User: Which surface of this bacterial PIN domain-containing protein does the nanobody cover?

Target: MNLLLDTHALIWAANEPEKLPSAVRSAIEDPDNHIWISAVSAIEVAIKFRIGKLEGADELAKRFETVIAGFGFDQLPISVAHASLAGLLPFDHRDPFDRILIAQSQIEQYALVSNEKLFDQLGVIRFW

Starting nanobody: EVQLVESGGGLVQAGGSLRLSCVASGITNAFNLAAWYRQPPGNERDWVATIDGSSTIYADSVKGRFTVSRDNAKNTLYLQMNSLEPEDTATYYCWDQRHQIWGQGTLVTVSS

Backbone model:
């Protein structure tokens, strides 16, 4: 199964995996699943680290590509198509980072790993 | 033109079984990433099961009792429901991610 992690799920998977629901942790650890990490999570983690809001995940912020590769996670770049759709989504109050993740989930056909129930209304299959 | 139509719902006794079907028309390659949801009376729509290619995952409440499958030749998504409980009473919907469409729903009622 192709699973796209939201940034919060990535931070927990990398730093505090015990905070994930057991089903989510098992799915991330299943070798038959393909785990995708968006470039948008790289900027969000970097921002949180820079402003002092990233507790205990300094290595993820400092060595993002190396850390996700060490978990067997694949990089998902942001395309023009991803960015364009993200801008057109009908919910104007949404965080731009969330909008990019939703657009990527729709275009790439990846299920989205997130505890955000609002995403169920935004045209993605959510797993939590 | 593009439609998902669920069928196979009905009234069943607790412990019984039902098989739901969701037939896609007007599209090809439906149900590569697809899911079943259910909406209990007076409640929100809840996720039930997802299929992605040959991989499947289930909500804890249905794991071991429900099986999602796909028949590409018939362009049909299935939900086999065994050991049904009154708490499974809901309108069941299929969702196809690529085409961003819902089915109309099929009602399942499980009596005690």
């Amino acid at each position: 199964m192709n699973l796209l992690l939201d940034t919060h799920a990535l931070i927990w998977a990398a730093n505090e995996p015990e905070k994930l629901p057991s089903a989510v942790r098992s799915a991330i650890e299943d070798p038959d699943n393909h785990i995708w990490i968006s470039a948008v999570s790289a900027i969000e983690v970097a921002i949180k680290f820079r402003i002092g809001k990233l507790e205990g995940a300094d290595e993820l912020a400092k060595r993002f590509e190396t850390v996700i590769a060490g978990f067997g996670f694949d990089q998902l770049p942001i395309s023009v198509a991803h960015a364009s759709l993200a801008g057109l989504l009908p919910f104007d109050h949404r965080d731009p980072f969330d909008r990019i993740l939703i657009a990527q989930s729709q275009i790439e056909q990846y299920a989205l790993v997130s505890n955000e129930k609002l995403f169920d209304q935004l045209g993605v299959i959510r797993f939590w | 033109e593009v439609q998902l139509v669920e069928s196979g719902g009905g009234l069943v006794q607790a412990g019984g079984s039902l098989r739901l079907s969701c037939v896609a028309s007007g599209i090809t390659n439906a149900f590569n990433l697809a899911a079943w949801y259910r909406q209990p009376p007076g409640n929100e729509r809840d996720w039930v099961a997802t299929i992605d290619g040959s991989s499947t995952i289930y909500a804890d409440s249905v794991k071991g009792r429900f099986t999602v499958s796909r028949d590409n030749a018939k362009n049909t998504l299935y939900l086999q429901m065994n050991s049904l409980e009154p708490e499974d009473t809901a309108t069941y919907y299929c969702w196809d991610q690529r085409h961003q469409i819902w089915g109309q729903g099929t009602l399942v009622t499980v009596s005690s």

Model: It covers a patch where the target's two ends meet: Met1 and Asn2, the loop residues Gly123 to Ile125 and Phe127, and nearby Ser105, Gln106, Gln109 and Tyr110, where a helix runs into a loop. Numbering is sequential along each chain, with no antibody scheme. All structures and binding effects here are computer predictions, not laboratory measurements. Each candidate carries nanobody substitutions and is compared with the reference, the best design so far.

User: What does Ser55Tyr do in CDR2?

Model: The modelled interface deteriorates sharply. Serine rests against the target's Met1 and hydrogen-bonds to its backbone, whereas the tyrosine candidate has no reliable pose. The ring may be too bulky here.

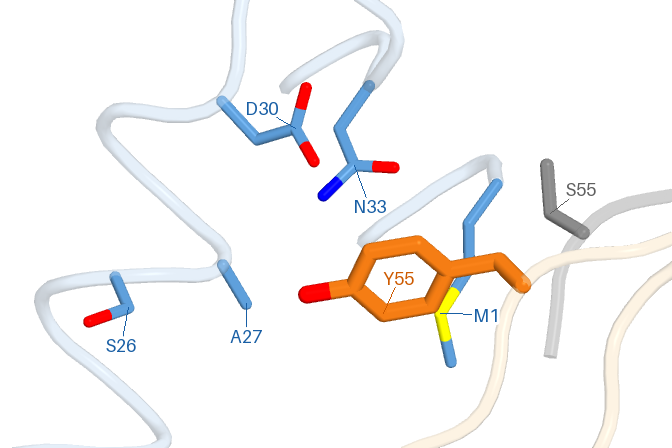
Ser55Tyr near the target's Met1, Asp30 and Asn33, with the old side chain gray, the new one orange and target residues blue. In every panel, a dashed line is a polar contact in that particular model; a bond that most other predictions lack is treated as absent in the text.

User: And Leu33Ile in CDR1?

Model: It deteriorates severely, with no dependable binding position. Leucine sits against the target's Gln109, Tyr110 and Ile125. Isoleucine is the same size but branches closer to the backbone, so shape probably matters as well as hydrophobicity.

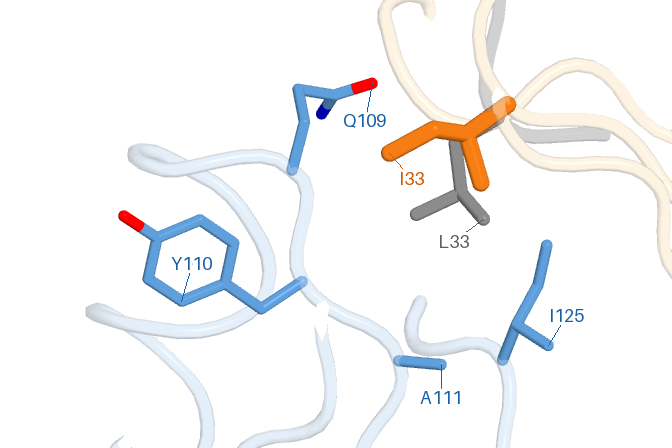
Leu33Ile overlaid on the reference pose, beside the target's Gln109, Tyr110 and Ile125.

User: How does Ile57Tyr fare in CDR2?

Model: The modelled interface deteriorates. Isoleucine makes nonpolar contact with the target's Met1 and Phe127. With tyrosine the placement is uncertain, perhaps because a longer, flat ring fits them less well.

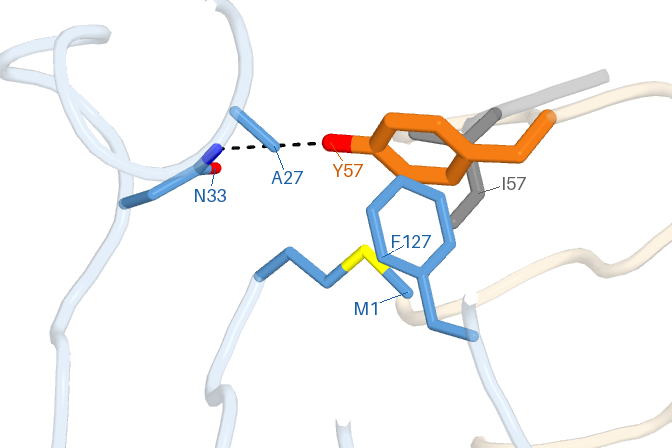
Ile57Tyr near the target's Met1 and Phe127.

User: What about Asn32His in CDR1 with Arg98Gly in CDR3?

Model: Together they improve the modelled interface, making this the reference. Asn32 has no consistent contact, but histidine leans on the target's Gln109. Arg98 lies against that glutamine and bonds to it through its own backbone, while glycine only grazes it. The nanobody's Leu33 backbone gains a hydrogen bond to Gln109, and its Gln97 stops packing there. This candidate alone cannot show which substitution helps.

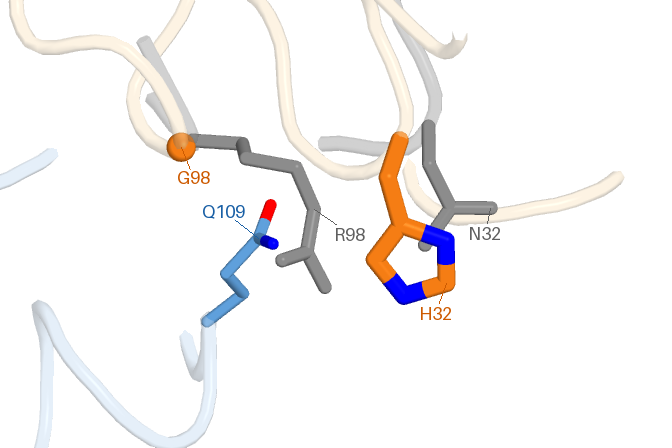
Asn32His and Arg98Gly around the target's Gln109.

User: What happens with Ser55Glu?

Model: A large deterioration follows, and no credible pose emerges. Glutamate is longer and charged, and cannot donate a hydrogen bond to the target's Met1 backbone as serine can. Size or charge could be responsible.

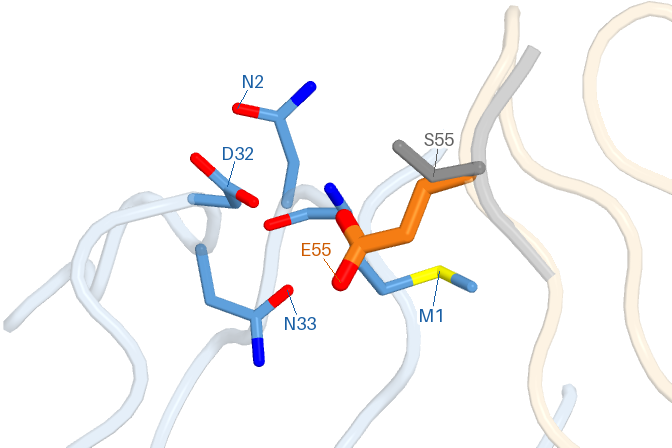
Ser55Glu overlaid on the reference pose, near the target's Met1, Asn2 and Asp32.

User: And Gly98Tyr?

Model: The modelled interface deteriorates heavily. Glycine just brushes the target's Gln109, and with tyrosine the complex is poorly defined. The ring may crowd the site or disturb CDR3.

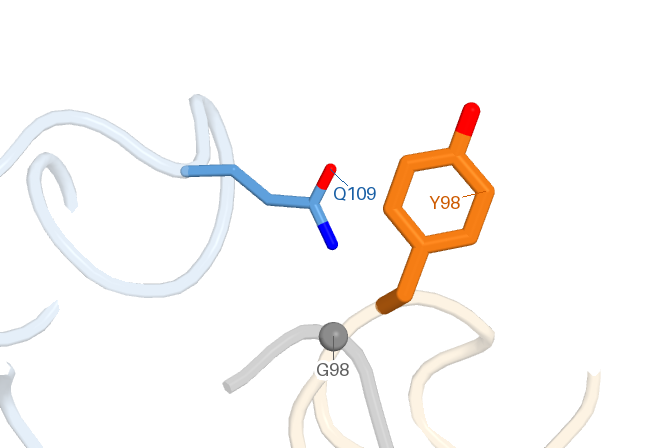
Gly98Tyr beside the target's Gln109.

User: What of Gly98Trp?

Model: Again it deteriorates steeply, without a trustworthy pose. Glycine's light contact with the target's Gln109 apparently does not mean there is space to fill. Flexible arginine is accommodated here in the starting design, so rigid bulk may be the problem.

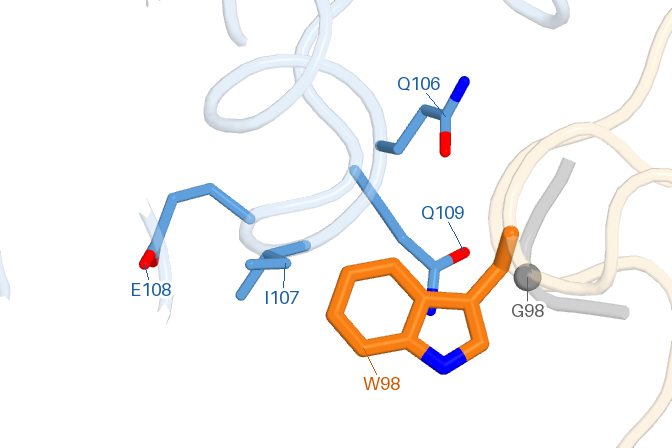
Gly98Trp overlaid on the reference pose, near the target's Gln106 to Gln109.

User: How does Ser55Thr compare?

Model: The deterioration is large. Threonine still touches the target's Met1 but loses serine's hydrogen bond, and the nanobody's Leu33 loses its bond to the target's Gln109. Even one extra methyl group seems hard to accommodate.

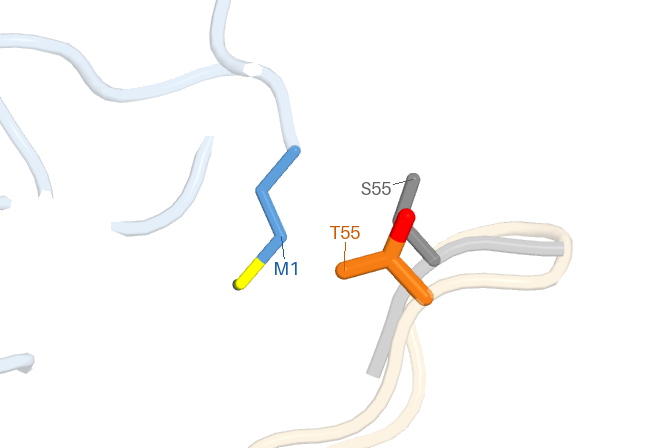
Ser55Thr beside the target's Met1.

User: What about Asp52Trp in CDR2 with Gln97Tyr in CDR3?

Model: The modelled interface deteriorates drastically. Asp52 touches the target's Met1 and bonds to the Asn2 backbone. Gln97 lies against the target's Val124 and bonds to Ser105 and the Ile125 backbone. The aromatic pair yields no convincing pose, and either ring could be disrupting these polar contacts.

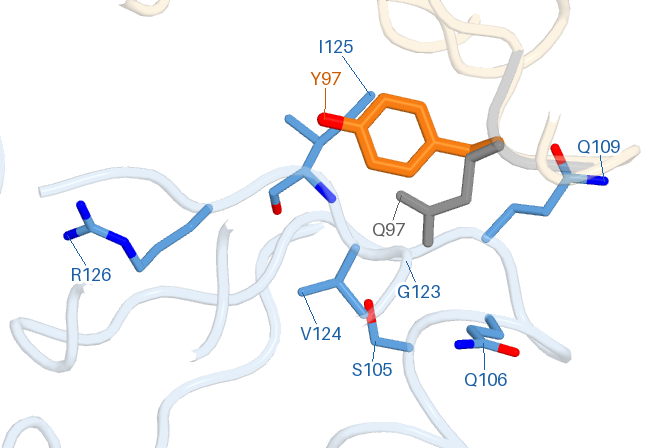
Gln97Tyr overlaid on the reference pose, near the target's Ser105, Val124 and Ile125.

User: And Ser55Gly?

Model: The modelled interface improves, and Gly55 joins the reference. Glycine hardly touches the target's Met1, but the nanobody's Ser54 takes over the bond to that backbone. The bond to the target's Gln109 shifts from the nanobody's Leu33 to Gly98, and its Gln100 stops packing against the target's Gln106. Glycine's small size and backbone freedom may let CDR2 settle better, which fits the results with larger residues.

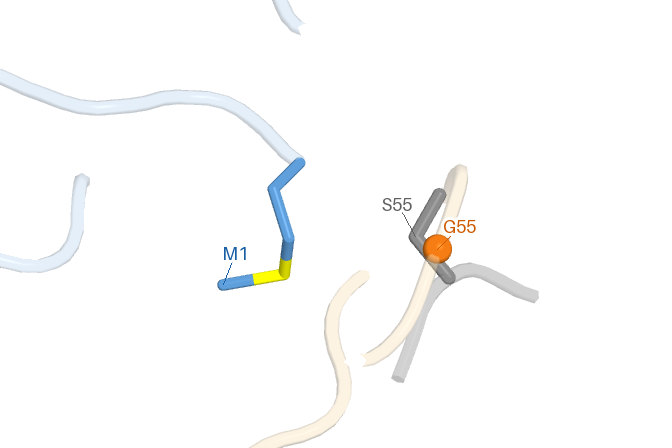
Ser55Gly beside the target's Met1.

User: What does Thr50Leu do in CDR2?

Model: It improves the modelled interface greatly and is carried forward. Threonine touches the target's Met1 and Ile125, whereas leucine spans Ile125 and Phe127. The nanobody's Asp52 adds a bond to the target's Asn2, and its Ile57 reaches the target's Leu3. A larger, wholly nonpolar side chain probably covers this hydrophobic patch better.

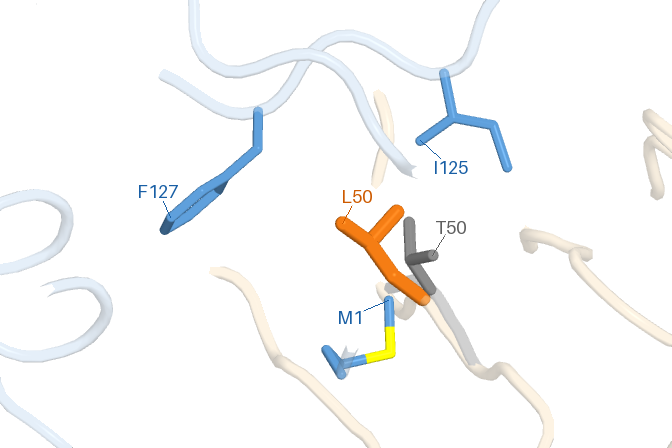
Thr50Leu among the target's Met1, Ile125 and Phe127.

User: And His32Asn, restoring the starting residue?

Model: The modelled interface is essentially unchanged, so the reference keeps histidine. Asparagine only skims the target's Gln109, where histidine packs. That contact seems dispensable, suggesting that Arg98Gly supplies the earlier pair's gain, though the background now differs.

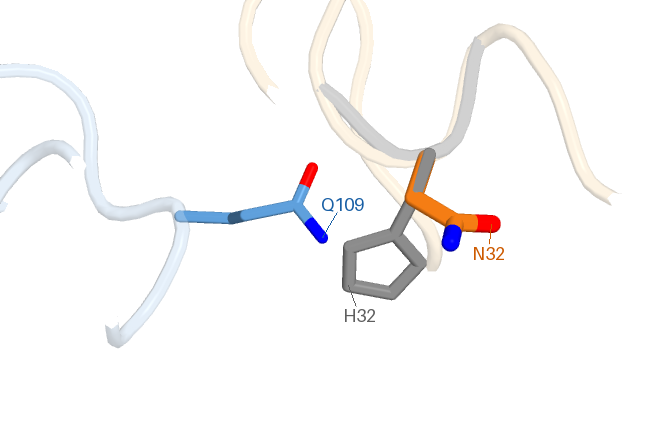
His32Asn beside the target's Gln109.

User: How do Leu33Val and Gly55Asp fare together?

Model: The modelled interface deteriorates sharply, and the placement becomes unreliable. Valine shortens the side chain facing the target's Gln109, Tyr110 and Ile125, while aspartate adds bulk and charge beside its Met1. Both positions are sensitive on their own, so either could be responsible.

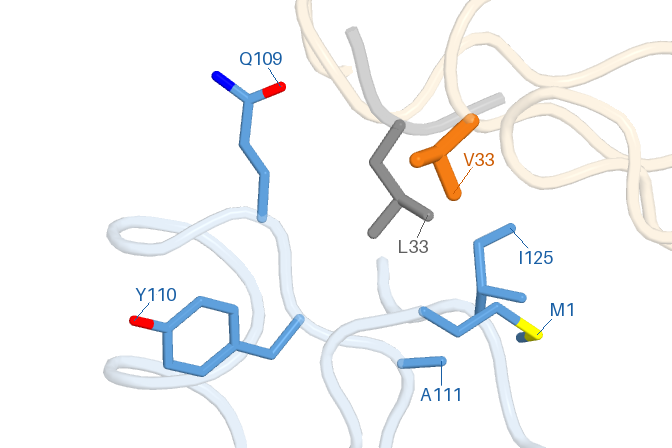
Leu33Val near the target's Gln109, Tyr110 and Ile125.

User: What about Asp52Glu with Gln100Arg in CDR3?

Model: The modelled interface deteriorates. Glutamate keeps both bonds to the target's Asn2. Arginine still touches the target's Gly123 but trades glutamine's bond to that backbone for one to Gln106. The nanobody's Gln97 regains contact with the target's Gln109, yet loses its bond to the Ser105 backbone. Also gone are the nanobody's Ser54 bond to the target's Met1 and its Ile57 contact with the target's Leu3. One or both longer side chains may nudge the nanobody out of position.

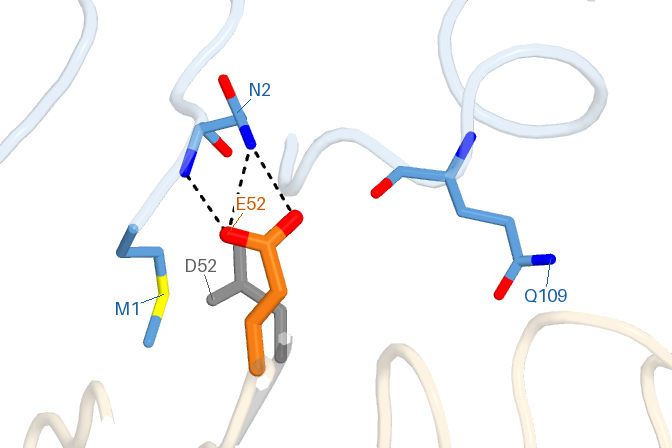
Asp52Glu near the target's Met1 and Asn2.

User: And Asp52Leu?

Model: It deteriorates severely, with no well-defined pose. Leucine resembles aspartate in shape but cannot make its side-chain hydrogen bonds to the target's Asn2, so polarity appears important here.

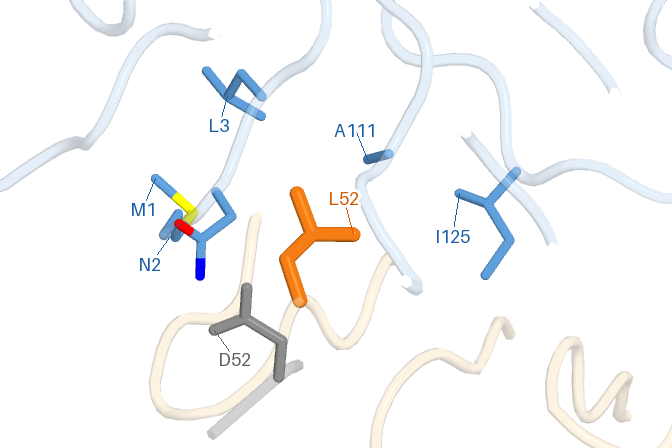
Asp52Leu near the target's Met1, Asn2 and Leu3.

User: What happens with Leu33Phe and, in CDR3, Trp95Ser?

Model: There is a large deterioration. Phenylalanine keeps leucine's partners and adds the target's Ala111, but serine loses tryptophan's contacts with the target's Gly123 and Ile125. The nanobody's Gln97 also loses the target's Val124 and its bond to the Ser105 backbone. Removing the broad tryptophan ring is a plausible cause, though neither substitution is isolated.

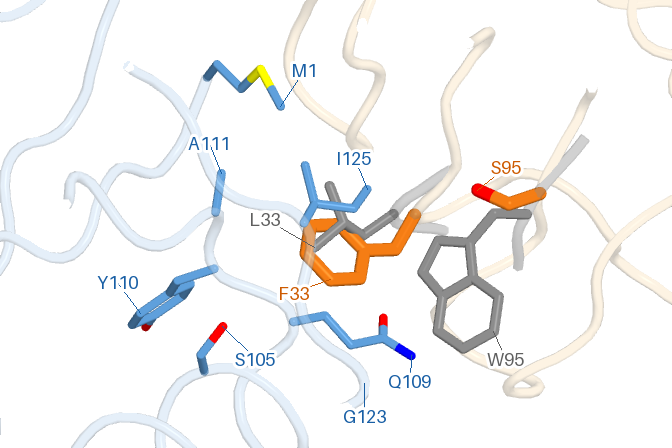
Leu33Phe and Trp95Ser near the target's Gln109, Ala111, Gly123 and Ile125.

User: And Asp52Ala with Gln97Thr?

Model: The modelled interface deteriorates heavily. The nanobody moves, with Ala52 against the target's Gly70 and Phe71, and Thr97 against the target's Ala57 and Glu59. The original bonds from these positions to the target's Asn2, Ser105 and Ile125 disappear, suggesting that one or both polar residues anchor the pose.

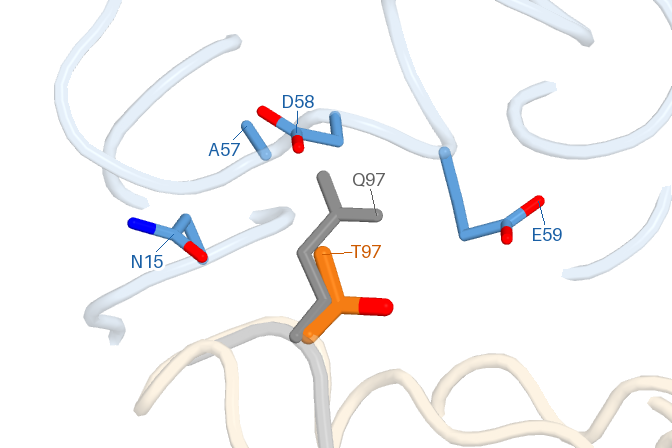
Gln97Thr near the target's Ala57, Asp58 and Glu59, with the reference nanobody overlaid on the new pose.

User: Which design is best overall?

Model: The one carrying Asn32His, Thr50Leu, Ser55Gly and Arg98Gly. Its modelled interface is greatly improved over the start and is predicted with confidence.

Final nanobody: EVQLVESGGGLVQAGGSLRLSCVASGITNAFHLAAWYRQPPGNERDWVALIDGSGTIYADSVKGRFTVSRDNAKNTLYLQMNSLEPEDTATYYCWDQGHQIWGQGTLVTVSS

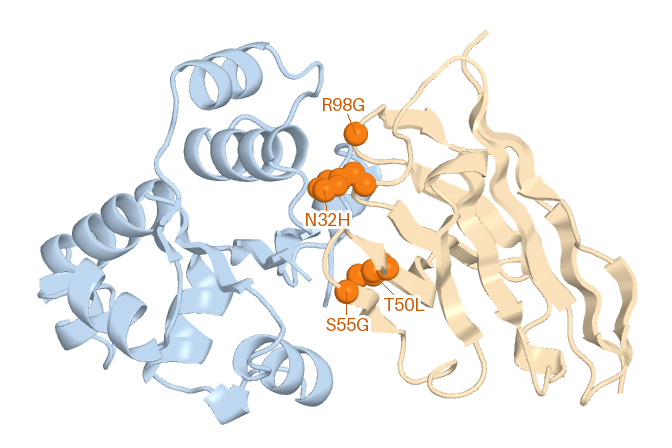
The final complex, with the target pale blue, the nanobody pale orange and side chains that differ from the start as orange spheres.

User: What does this target want from a binder?

Model: The predictions favor a closely fitted hydrophobic center over the target's Ile125 and Phe127. The nanobody's Leu33, Ala35, Leu50 and Trp95 gather around the isoleucine, while framework Trp47, Leu50 and Ile57 cover the phenylalanine. Leucine at 50 gives the clearest gain, and leucine at 33 is preferred to its isomer.

Around that center, they favor polar residues that reach the target's backbone: the nanobody's Asp52 to Asn2, Ser54 to Met1, Gln97 to Ser105 and Ile125, and Gln100 to Gly123. The evidence for positions 95, 97 and 100 comes only from contacts and paired substitutions.

Glycine is favored at nanobody position 55 and probably at 98, while 32 accepts histidine or asparagine. The predictions argue against anything larger than serine at 55, a nonpolar residue at 52, tyrosine at 57 and large aromatic rings at 98.